The target was an alpha/beta hydrolase family protein from Streptomyces: MTAGLVGVVLWQNSYDMDEQRVSIRHGGHTLHGVLAVPRDGRQRHGLVVYVHGDGPVDATHDDGYKPMWETNARAGYASLSWDKPGVAGAPGNWLDQSMDDRADEAAAAIAWARARPDIDGDRIGLWGASQAGWVLP

The starting binder was an antibody Fv: VH: EVQLLESGGGLVQPGGSLRLSCAASGFTFSYGLFSWVRQAPGKGLEWVSAIELDSDKTYYADSVKGRFTISRDNSKNTLYLQMNSLRAEDTAVYYCAKELDIEPYLLFWGQGTLVTVSS VL: DIQMTQSPSSLSASVGDRVTITCRASQSVGDVLNWYQQKPGKAPKLLIYAADNLASGVPSRFSGSGSGTDFTLTISSLQPEDFATYYCQQNDNVPLTFGQGTKVEIK

Predicted complex (target, then binder):
Amino acid sequence: MTAGLVGVVLWQNSYDMDEQRVSIRHGGHTLHGVLAVPRDGRQRHGLVVYVHGDGPVDATHDDGYKPMWETNARAGYASLSWDKPGVAGAPGNWLDQSMDDRADEAAAAIAWARARPDIDGDRIGLWGASQAGWVLP
Amino acid sequence: EVQLLESGGGLVQPGGSLRLSCAASGFTFSYGLFSWVRQAPGKGLEWVSAIELDSDKTYYADSVKGRFTISRDNSKNTLYLQMNSLRAEDTAVYYCAKELDIEPYLLFWGQGTLVTVSS
Amino acid sequence: DIQMTQSPSSLSASVGDRVTITCRASQSVGDVLNWYQQKPGKAPKLLIYAADNLASGVPSRFSGSGSGTDFTLTISSLQPEDFATYYCQQNDNVPLTFGQGTKVEIK
């Protein structure tokens, strides 16, 4: 049996976007996130909120999201995601989250984003791996 | 400019009650934790209680749980702390403090109101 | 509960000294950590927010660093008005706990 090992040579690249750590109040704790903002000179941007699939995933999915975030930034959209509970030092345990708990986190992130002067609250979309119960109103 | 102003402190006997108020101005607060923090004479700062403004969920330090009740009135932009069953160890200057709606790092303070619990 | 352990509890220093105060959290708080200065009879004054951001109107001799569990407040050249008690505070998770304080006294 030959295990297929794909050797990926990761190229150190800067991305055409401004990344910042953000913290979002949610109940008694904060969500530890990353907000990537376009470098296009606009003062307000639409936003894509990234909701992780299964597993212990940090805010950037080990930087795996960043090429996609850069594509969105070049189209004028900011990108946002956060560490799952118990990941990268975030409190709690992602194994204990219900689908309702994850929806509540996303609602908090959207409310937070709408309060920011640099986010156009009328242009917020969700991206995510399949999770039963995701509904945009 | 954000301004927080506490009132309602005073002298009370053990077992008594007081209600503190914190009037906020300069911002319309919609989210985040609005807290009470106290400092006993000559001692450090101790967080007492908070209310999360968008959910009305409340949180208490173990030292006050069951005796103190935090609340707010959005129409008056005012935070309250109802303190019952007061003990000598509750003697402190009580501050209200607010994190910014989108910046949980930035904490605004009032000037404090003194509560003295003594026979 | 996240315990915040400040070191030292007190120190004596002279005008012009470099002062370093450390704060350790019992678990990660990301960068959601504030530093305050308090003088007797006064409310605490915010110095540093988000671990390393200088609050408006605070002199540049104050700086903060760290993330996760280990944080430092530095005063690069102590001035007469800096003799006070300093507190770290994590604002990440309730209870929003403070360090026990560091009293900086004149030598």
């Amino acid at each position: 049996m030959t295990a297929g090992l794909v050797g990926v040579v990761l190229w150190q690249n800067s991305y055409d976007m401004d990344e910042q750590r953000v913290s979002i109040r949610h109940g008694g704790h904060t969500l530890h996130g990353v907000l990537a903002v376009p470098r296009d000179g606009r003062q307000r941007h639409g936003l894509v909120v990234y909701v992780h699939g299964d597993g212990p995933v940090d805010a950037t999915h080990d930087d795996g999201y960043k090429p996609m975030w850069e594509t969105n930034a070049r189209a004028g959209y900011a990108s946002l995601s956060w560490d799952k509970p118990g990941v990268a030092g975030a409190p709690g345990n992602w194994l204990d989250q219900s689908m309702d708990d994850r929806a509540d986190e996303a609602a908090a992130a959207i409310a937070w984003a709408r309060a920011r002067p640099d986010i156009d609250g009328d242009r917020i979309g969700l991206w995510g791996a399949s999770q039963a119960g995701w509904v945009l109103p | 400019e954000v301004q927080l102003l506490e009132s309602g402190g005073g002298l009370v006997q053990p077992g008594g009650s007081l209600r503190l108020s914190c009037a906020a101005s300069g911002f319309t607060f919609s989210y985040g934790l609005f807290s009470w923090v106290r400092q006993a004479p000559g001692k450090g700062l101790e967080w007492v209680s908070a209310i999360e403004l968008d959910s009305d969920k409340t949180y208490y330090a173990d030292s006050v749980k069951g005796r103190f009740t935090i609340s707010r009135d959005n129409s008056k932009n005012t935070l309250y702390l109802q303190m019952n069953s007061l003990r000598a160890e509750d003697t402190a200057v009580y501050y209200c403090a607010k994190e910014l709606d989108i910046e949980p790092y930035l904490l605004f303070w009032g000037q404090g109101t003194l509560v003295t619990v003594s026979s | 509960d996240i315990q915040m352990t400040q070191s030292p509890s007190s120190l004596s220093a002279s005008v012009g000294d470099r002062v370093t105060i450390t704060c350790r959290a019992s678990q990660s708080v990301g960068d959601v950590l504030n530093w305050y200065q308090q003088k007797p009879g006064k409310a605490p004054k915010l110095l540093i927010y988000a671990a390393d951001n200088l609050a408006s109107g605070v002199p540049s001799r104050f700086s903060g660093s760290g993330s996760g569990t280990d944080f430092t407040l530095t005063i690069s050249s102590l001035q007469p008005e800096d003799f006070a008690t300093y507190y770290c505070q994590q604002n990440d998770n309730v209870p929003l706990t403070f360090g026990q304080g560091t009293k900086v006294e004149i030598k």

The site centred on two target strands and the loop between them, from R21 to H32, with the helix residues A108, A111, W112 and A115 and the loop residue R116 alongside. Binder residues carry the prefix H: (heavy chain) or L: (light chain) and are numbered sequentially along each chain. Unprefixed residues, including the histidines H29 and H32, are the target's.

All structures and effects on binding were computed with a model, not measured. Each design was made from, and compared with, the best one so far, called the template.

## Design 1: H:L107A and L:N93D

H:L107A shortened a CDR-H3 residue with no steady target contact, and L:N93D changed a CDR-L3 asparagine that lay against H29. The design was expected to be a stronger binder and became the template. L:D93 kept the packing and added a hydrogen bond to H29, while H:A107 stayed out of contact. A carboxylate is a good partner for histidine and may explain the gain, although the edits were not tested separately.

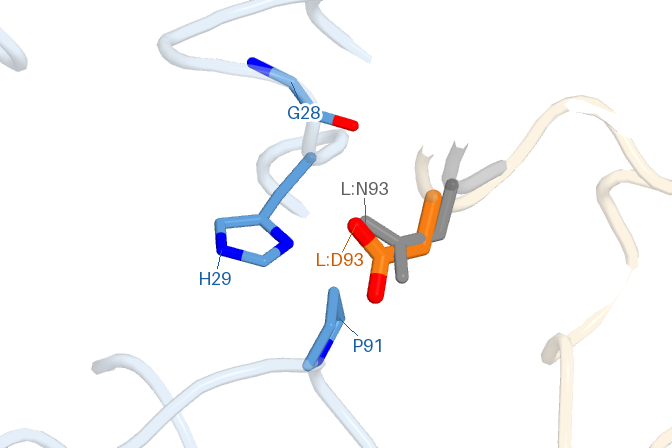
L:N93D near G28, H29 and P91, with the old side chain gray, the new one orange and target residues blue. Throughout, dashed lines are the polar contacts of just the one model drawn; only those that persist from model to model count as bonds in the text.

## Design 2: H:E99F and L:D31E

H:E99F replaced the CDR-H3 glutamate that formed a salt bridge with R25, and L:D31E lengthened a CDR-L1 residue that grazed S23. Together they were predicted to diminish binding sharply. The model could not place this binder with confidence, so its contacts were unknown. Leaving the arginine without its acidic partner was a plausible cause.

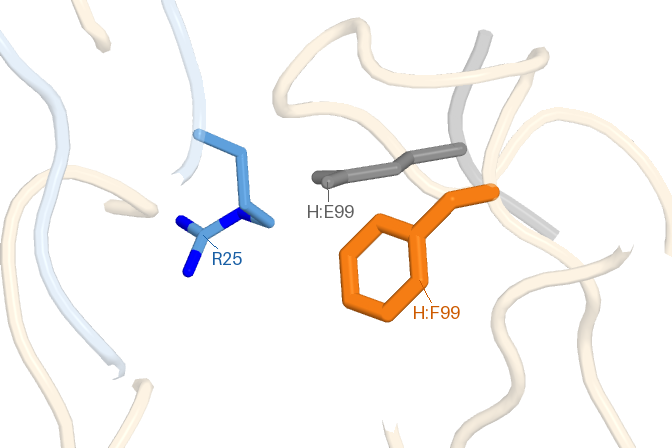
H:E99F beside the target's R25.

## Design 3: H:Y31W and H:E99Y

H:Y31W enlarged the CDR-H1 ring resting on A111, while H:E99Y exchanged the salt-bridge partner of R25 for tyrosine. By the model, the result was far less likely to bind. No reliable pose emerged. Tyrosine is bulky and neutral, so it probably could not stand in for glutamate beside the arginine.

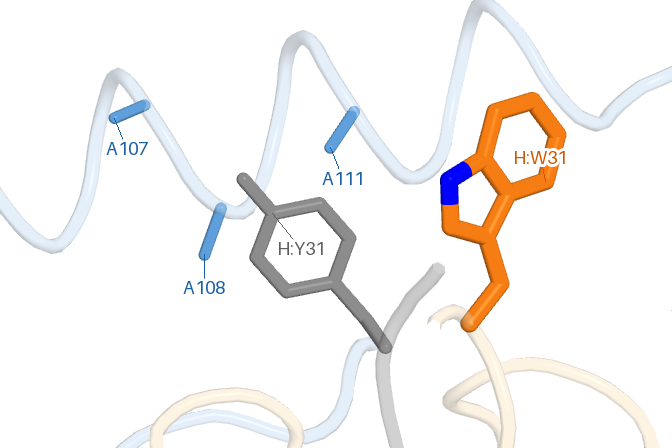
H:Y31W near A107, A108 and A111, with the variant laid onto the earlier design's pose.

## Design 4: H:Y31W and H:D54G

H:Y31W, at the contact with A111, was now paired with H:D54G at a CDR-H2 position that had no lasting contact. Predicted binding was about the same, and the template was kept. H:W31 packed against A108 and A111 and hydrogen-bonded to the R25 backbone, while H:G54 remained off the target. Tryptophan thus seemed tolerated, pointing to H:E99Y as the problem in design 3.

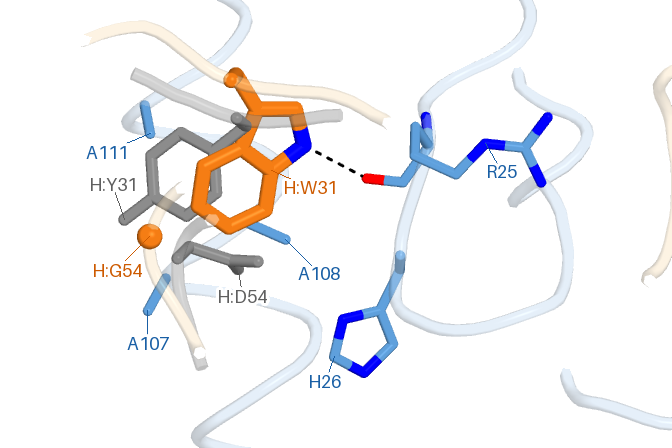
H:Y31W and H:D54G with R25, A108 and A111.

## Design 5: H:Y31P and H:E52R

H:Y31P removed the aromatic ring on A111. H:E52R reversed the charge of a CDR-H2 residue that lay against G27 and hydrogen-bonded to its backbone. The pair was computed to be highly unfavorable. H:P31 only brushed R25, and H:R52 still touched G27 but without the hydrogen bond. Lost helix packing or a positive charge near R25 could each have contributed.

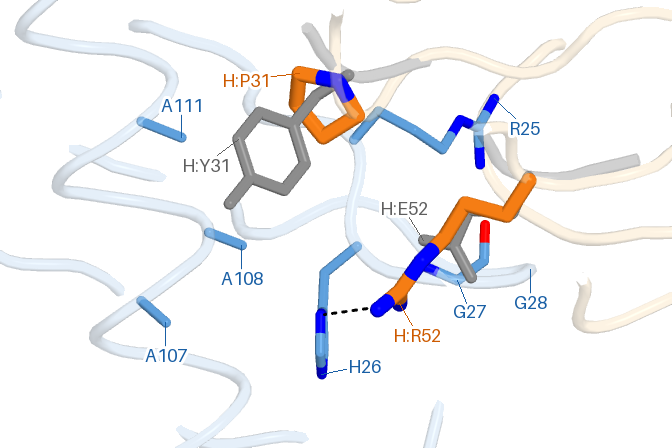
H:E52R and H:Y31P with R25, G27 and A111.

## Design 6: H:Y31F and H:I102T

H:Y31F took the hydroxyl off the ring touching A111. H:I102T altered a CDR-H3 residue that packed against W112, A115 and R116 and bonded to W112 through its backbone. The model saw essentially no change in binding, so neither edit was carried forward. H:F31 lay against R25 and W112, and H:T102 preserved the isoleucine's contacts, probably because both side chains are beta-branched.

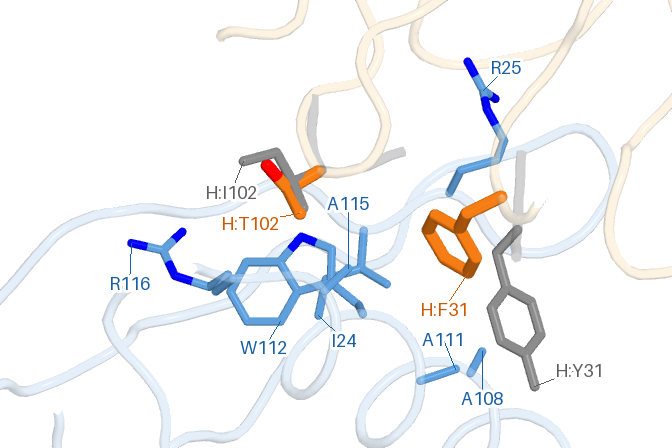
H:I102T and H:Y31F among R25, A111, W112, A115 and R116.

## Design 7: H:Y59N and L:D93H

H:Y59N replaced a CDR-H2 tyrosine that covered G27 and G28 and hydrogen-bonded to the G28 backbone. L:D93H replaced the aspartate bonded to H29. This design was expected to be a much weaker binder. Its placement was too uncertain to show contacts. Glycines expose backbone that suits a flat ring, so losing the tyrosine may have mattered, as may losing the acid beside H29.

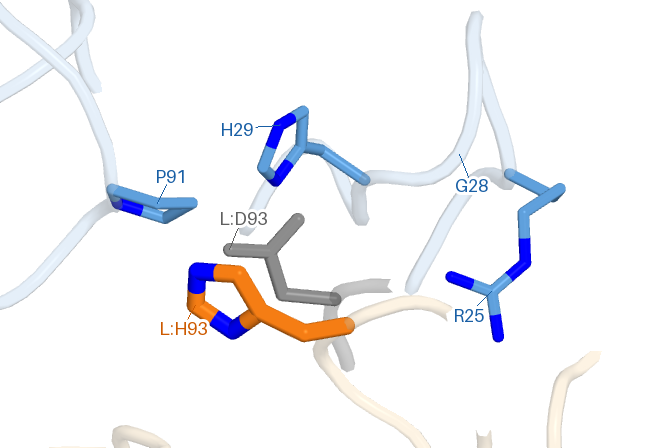
L:D93H near R25, G28, H29 and P91.

## Design 8: L:D92Y and L:D93S

L:D92Y changed an aspartate that hydrogen-bonded to T30 and H32 and also paired with T30 backbone to backbone. L:D93S changed its neighbour, the partner of H29. The edits were predicted to diminish binding. L:Y92 kept the backbone pairing, bonded to R25 through its backbone and packed against H32 and P91, while L:S93 still bonded to H29. The added packing apparently did not make up for the lost carboxylates.

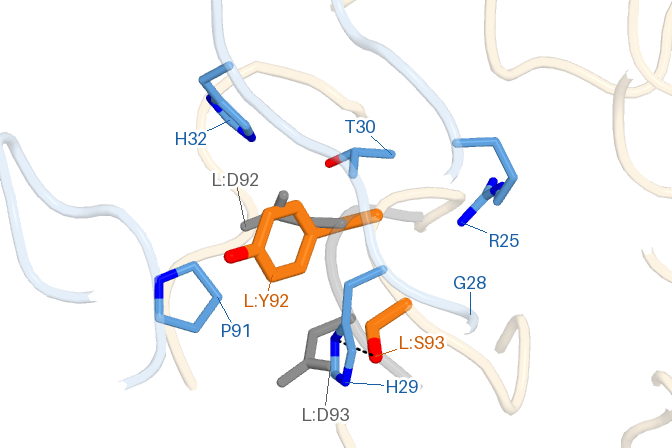
L:D92Y and L:D93S with H29, T30, H32 and P91.

## Design 9: H:G32D and H:P104Y

H:G32D added an acid where glycine had grazed R25, and H:P104Y replaced the CDR-H3 proline seated on S23 and T30. Binding became far less likely, by the model. H:D32 formed no salt bridge and scarcely reached R25, while H:Y104 had no stable contact. Losing the proline's compact fit, and perhaps the loop shape it imposed, was a likely cost.

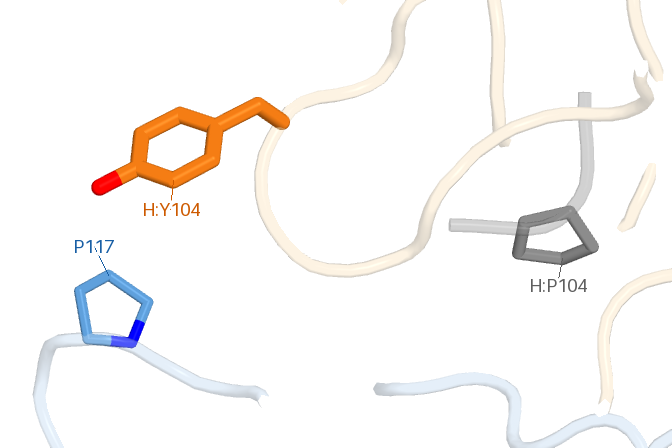
H:P104Y near P117, with the old binder laid onto the new pose.

## Design 10: H:Y31F and H:E99G

H:Y31F trimmed the residue on A111, and H:E99G removed the side chain bridging to R25. The combination was computed to be strongly unfavorable. Neither new residue held a steady contact, and H:I102 lost its bond to W112 and its packing on A115. Since H:Y31F was tolerated in design 6, the glycine was the likelier cause, through lost charge or a looser CDR-H3.

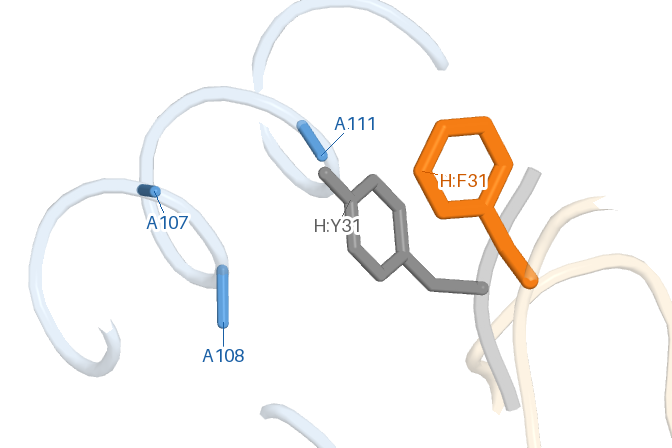
H:Y31F beside A107, A108 and A111.

## Design 11: H:E99S and L:D92Q

H:E99S and L:D92Q neutralized two acids, the first paired with R25 and the second with T30 and H32. The variant was expected to be a weaker binder. H:S99 lost touch with the target, whereas L:Q92 bonded to H32 and the T30 backbone and packed against H32 and P91. New contacts elsewhere, including a hydrogen bond from H:Y105 to S23, may have cushioned the loss of the salt bridge.

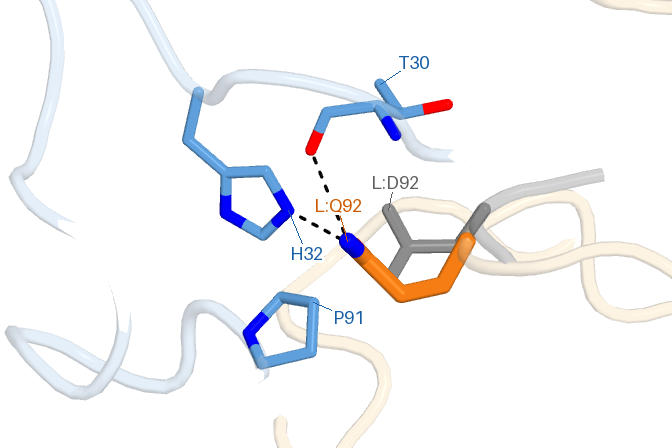
L:D92Q with T30, H32 and P91.

## Design 12: L:D92W and L:L96E

L:D92W put a large ring in place of the acid bonded to T30 and H32, and L:L96E charged a CDR-L3 position at the fringe of R25. The model predicted greatly diminished binding. L:E96 nevertheless formed a salt bridge with R25, and L:W92 spread over T30, H32, A90 and P91. The aspartate's side-chain bonds were gone, however, and H:P104 left T30. Those losses, or the cost of burying another charge, may have outweighed the gains.

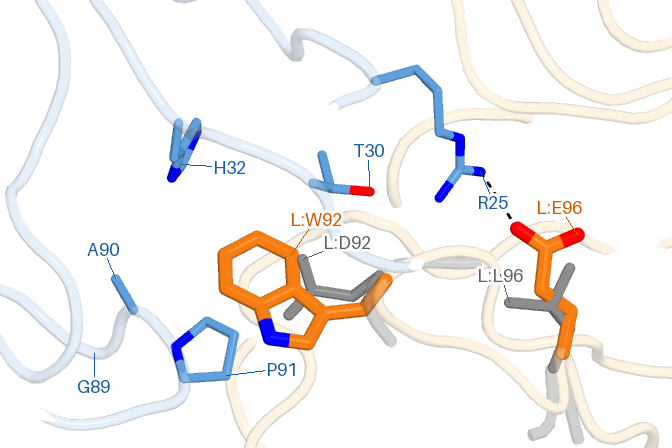
L:D92W and L:L96E with R25, T30, H32, A90 and P91.

## Design 13: H:E52Q and L:V32L

H:E52Q neutralized the glutamate bonded to the G27 backbone, while L:V32L enlarged a CDR-L1 residue in marginal contact with S23, T30 and H32. These edits were computed to be very unfavorable. H:Q52 bonded to the backbones of R25 and G27. L:L32 settled on T30, which lost its packing with H:P104 and its bond to the L:D92 side chain. Crowding at T30 was possible, but the contacts did not clearly explain so large a drop.

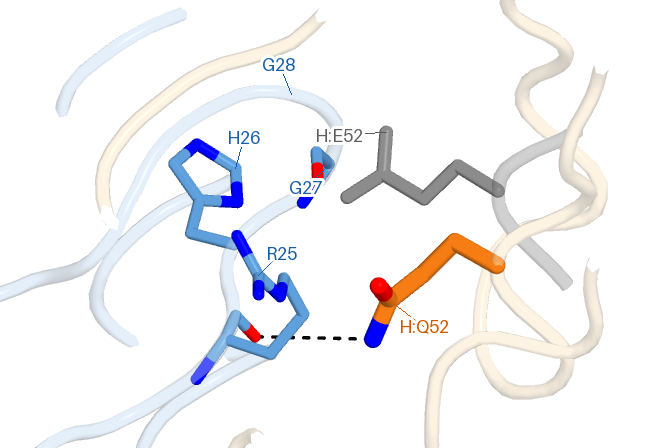
H:E52Q beside R25, H26, G27 and G28.

## Design 14: H:E99N and L:D93N

H:E99N replaced the acid facing R25, and L:D93N returned the partner of H29 to its starting identity. By the model, this design was much less likely to bind. H:N99 made no persistent contact, and L:N93 touched H29 without a hydrogen bond. A new salt bridge between L:D31 and R21 seemingly could not offset the two losses.

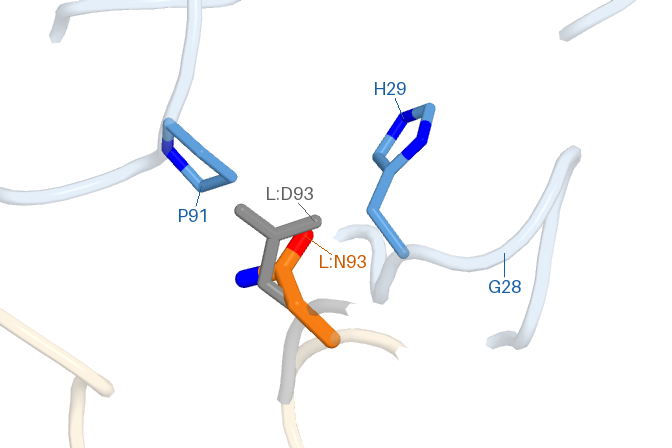
L:D93N near G28, H29 and P91.

## Design 15: H:I102V and L:D92I

H:I102V shortened the residue lying on W112, A115 and R116, and L:D92I made the partner of T30 and H32 hydrophobic. The outcome was computed to be unfavorable. H:V102 kept A115 and R116 but lost W112. L:I92 retained backbone bonding to T30 and merely packed against H32, while H:P104 came away from T30. Lost hydrogen bonds at either edited position could account for the result.

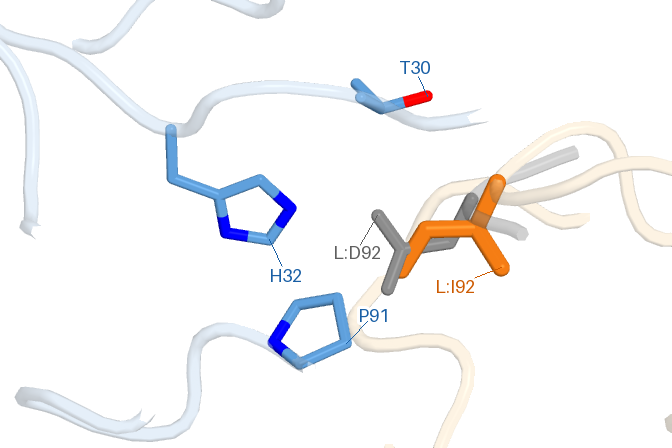
L:D92I with T30, H32 and P91.

## Design 16: H:G32P and H:I102T

H:G32P replaced the CDR-H1 glycine that skimmed R25, and H:I102T again changed the contact with W112, A115 and R116. The pair was predicted to boost binding, and the design became the template. H:P32 packed against R25, while H:T102 kept the backbone bond to W112 and the packing on A115 and R116. Elsewhere, L:D31 gained a hydrogen bond to S23, and H:E52 lost its bond to G27. Because H:I102T brought no evident gain in design 6, proline may have helped by supporting R25 and stiffening the loop, though it was never tested alone.

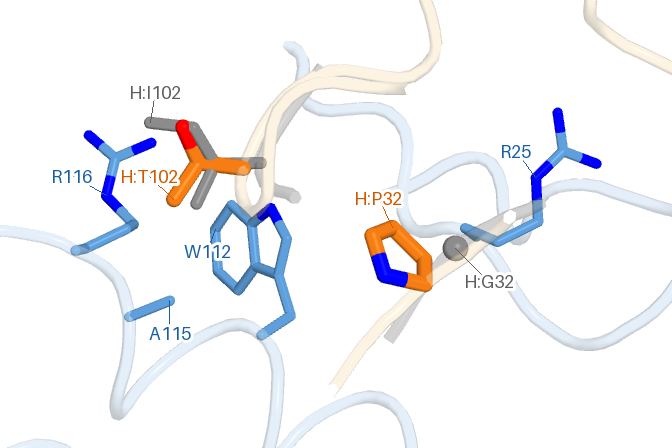
H:I102T and H:G32P with R25, W112, A115 and R116.

## Design 17: H:Y31W and H:E99Q

H:Y31W replaced a tyrosine that now touched R25, A111 and W112 and bonded to the R25 backbone. H:E99Q turned the salt-bridging acid into its amide. Against the new template, this was expected to be a far weaker binder. H:W31 lay on A107, A108 and A111, and H:Q99 still touched R25, but without a salt bridge. As glutamine nearly matches glutamate in size, the missing charge was a likely cause, although the tryptophan may also have fitted this template less well.

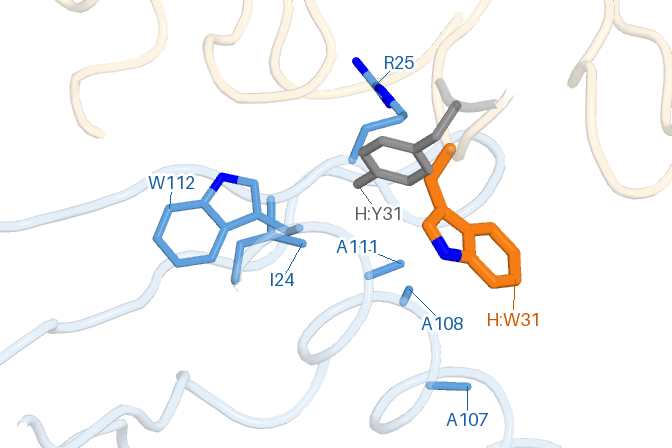
H:Y31W among R25, A107, A108, A111 and W112.

## The final design

The best design, expected to be a stronger binder than the start, was design 16, carrying H:G32P, H:I102T, H:L107A and L:N93D: VH: EVQLLESGGGLVQPGGSLRLSCAASGFTFSYPLFSWVRQAPGKGLEWVSAIELDSDKTYYADSVKGRFTISRDNSKNTLYLQMNSLRAEDTAVYYCAKELDTEPYLAFWGQGTLVTVSS VL: DIQMTQSPSSLSASVGDRVTITCRASQSVGDVLNWYQQKPGKAPKLLIYAADNLASGVPSRFSGSGSGTDFTLTISSLQPEDFATYYCQQNDDVPLTFGQGTKVEIK

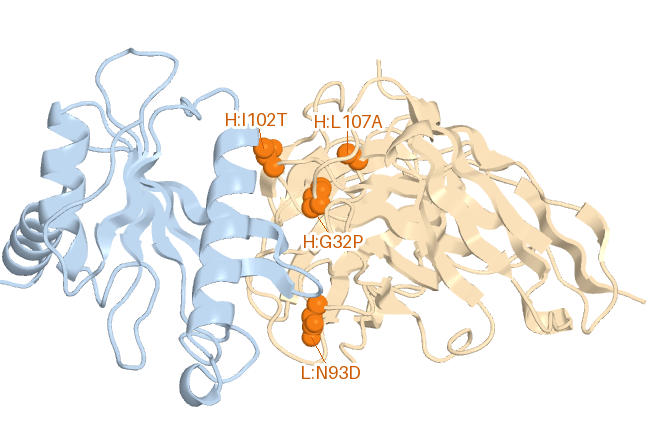
The whole final complex, with the target pale blue, the binder pale orange and the side chains that differ from the start as orange spheres.

## What the predictions favored

The confidently modelled final interface centred on R25, with H:E99 supplying the opposite charge and H:Y31, H:P32 and H:L33 packing around it. Every design that replaced H:E99 was computed to be unfavorable, usually severely, although each carried a second edit.

Along G27 to H32, the predictions favored a flat ring at H:Y59, backbone pairing from L:D92 and L:V94, and short acids at L:D92 and L:D93 to hydrogen-bond with T30, H32 and H29. They also favored keeping the acid at H:E52 and the compact H:P104 against S23 and T30. The helix side appeared more forgiving: other aromatics could stand in for H:Y31 in the earlier template, and threonine could replace H:I102.

The changes to avoid, judging from paired edits, were neutralizing or reversing those interface acids, removing the ring of H:Y59, and adding bulk around T30 at L:D92, L:V32 or H:P104. Extra contacts did not improve predicted binding when they came at the expense of these polar pairings.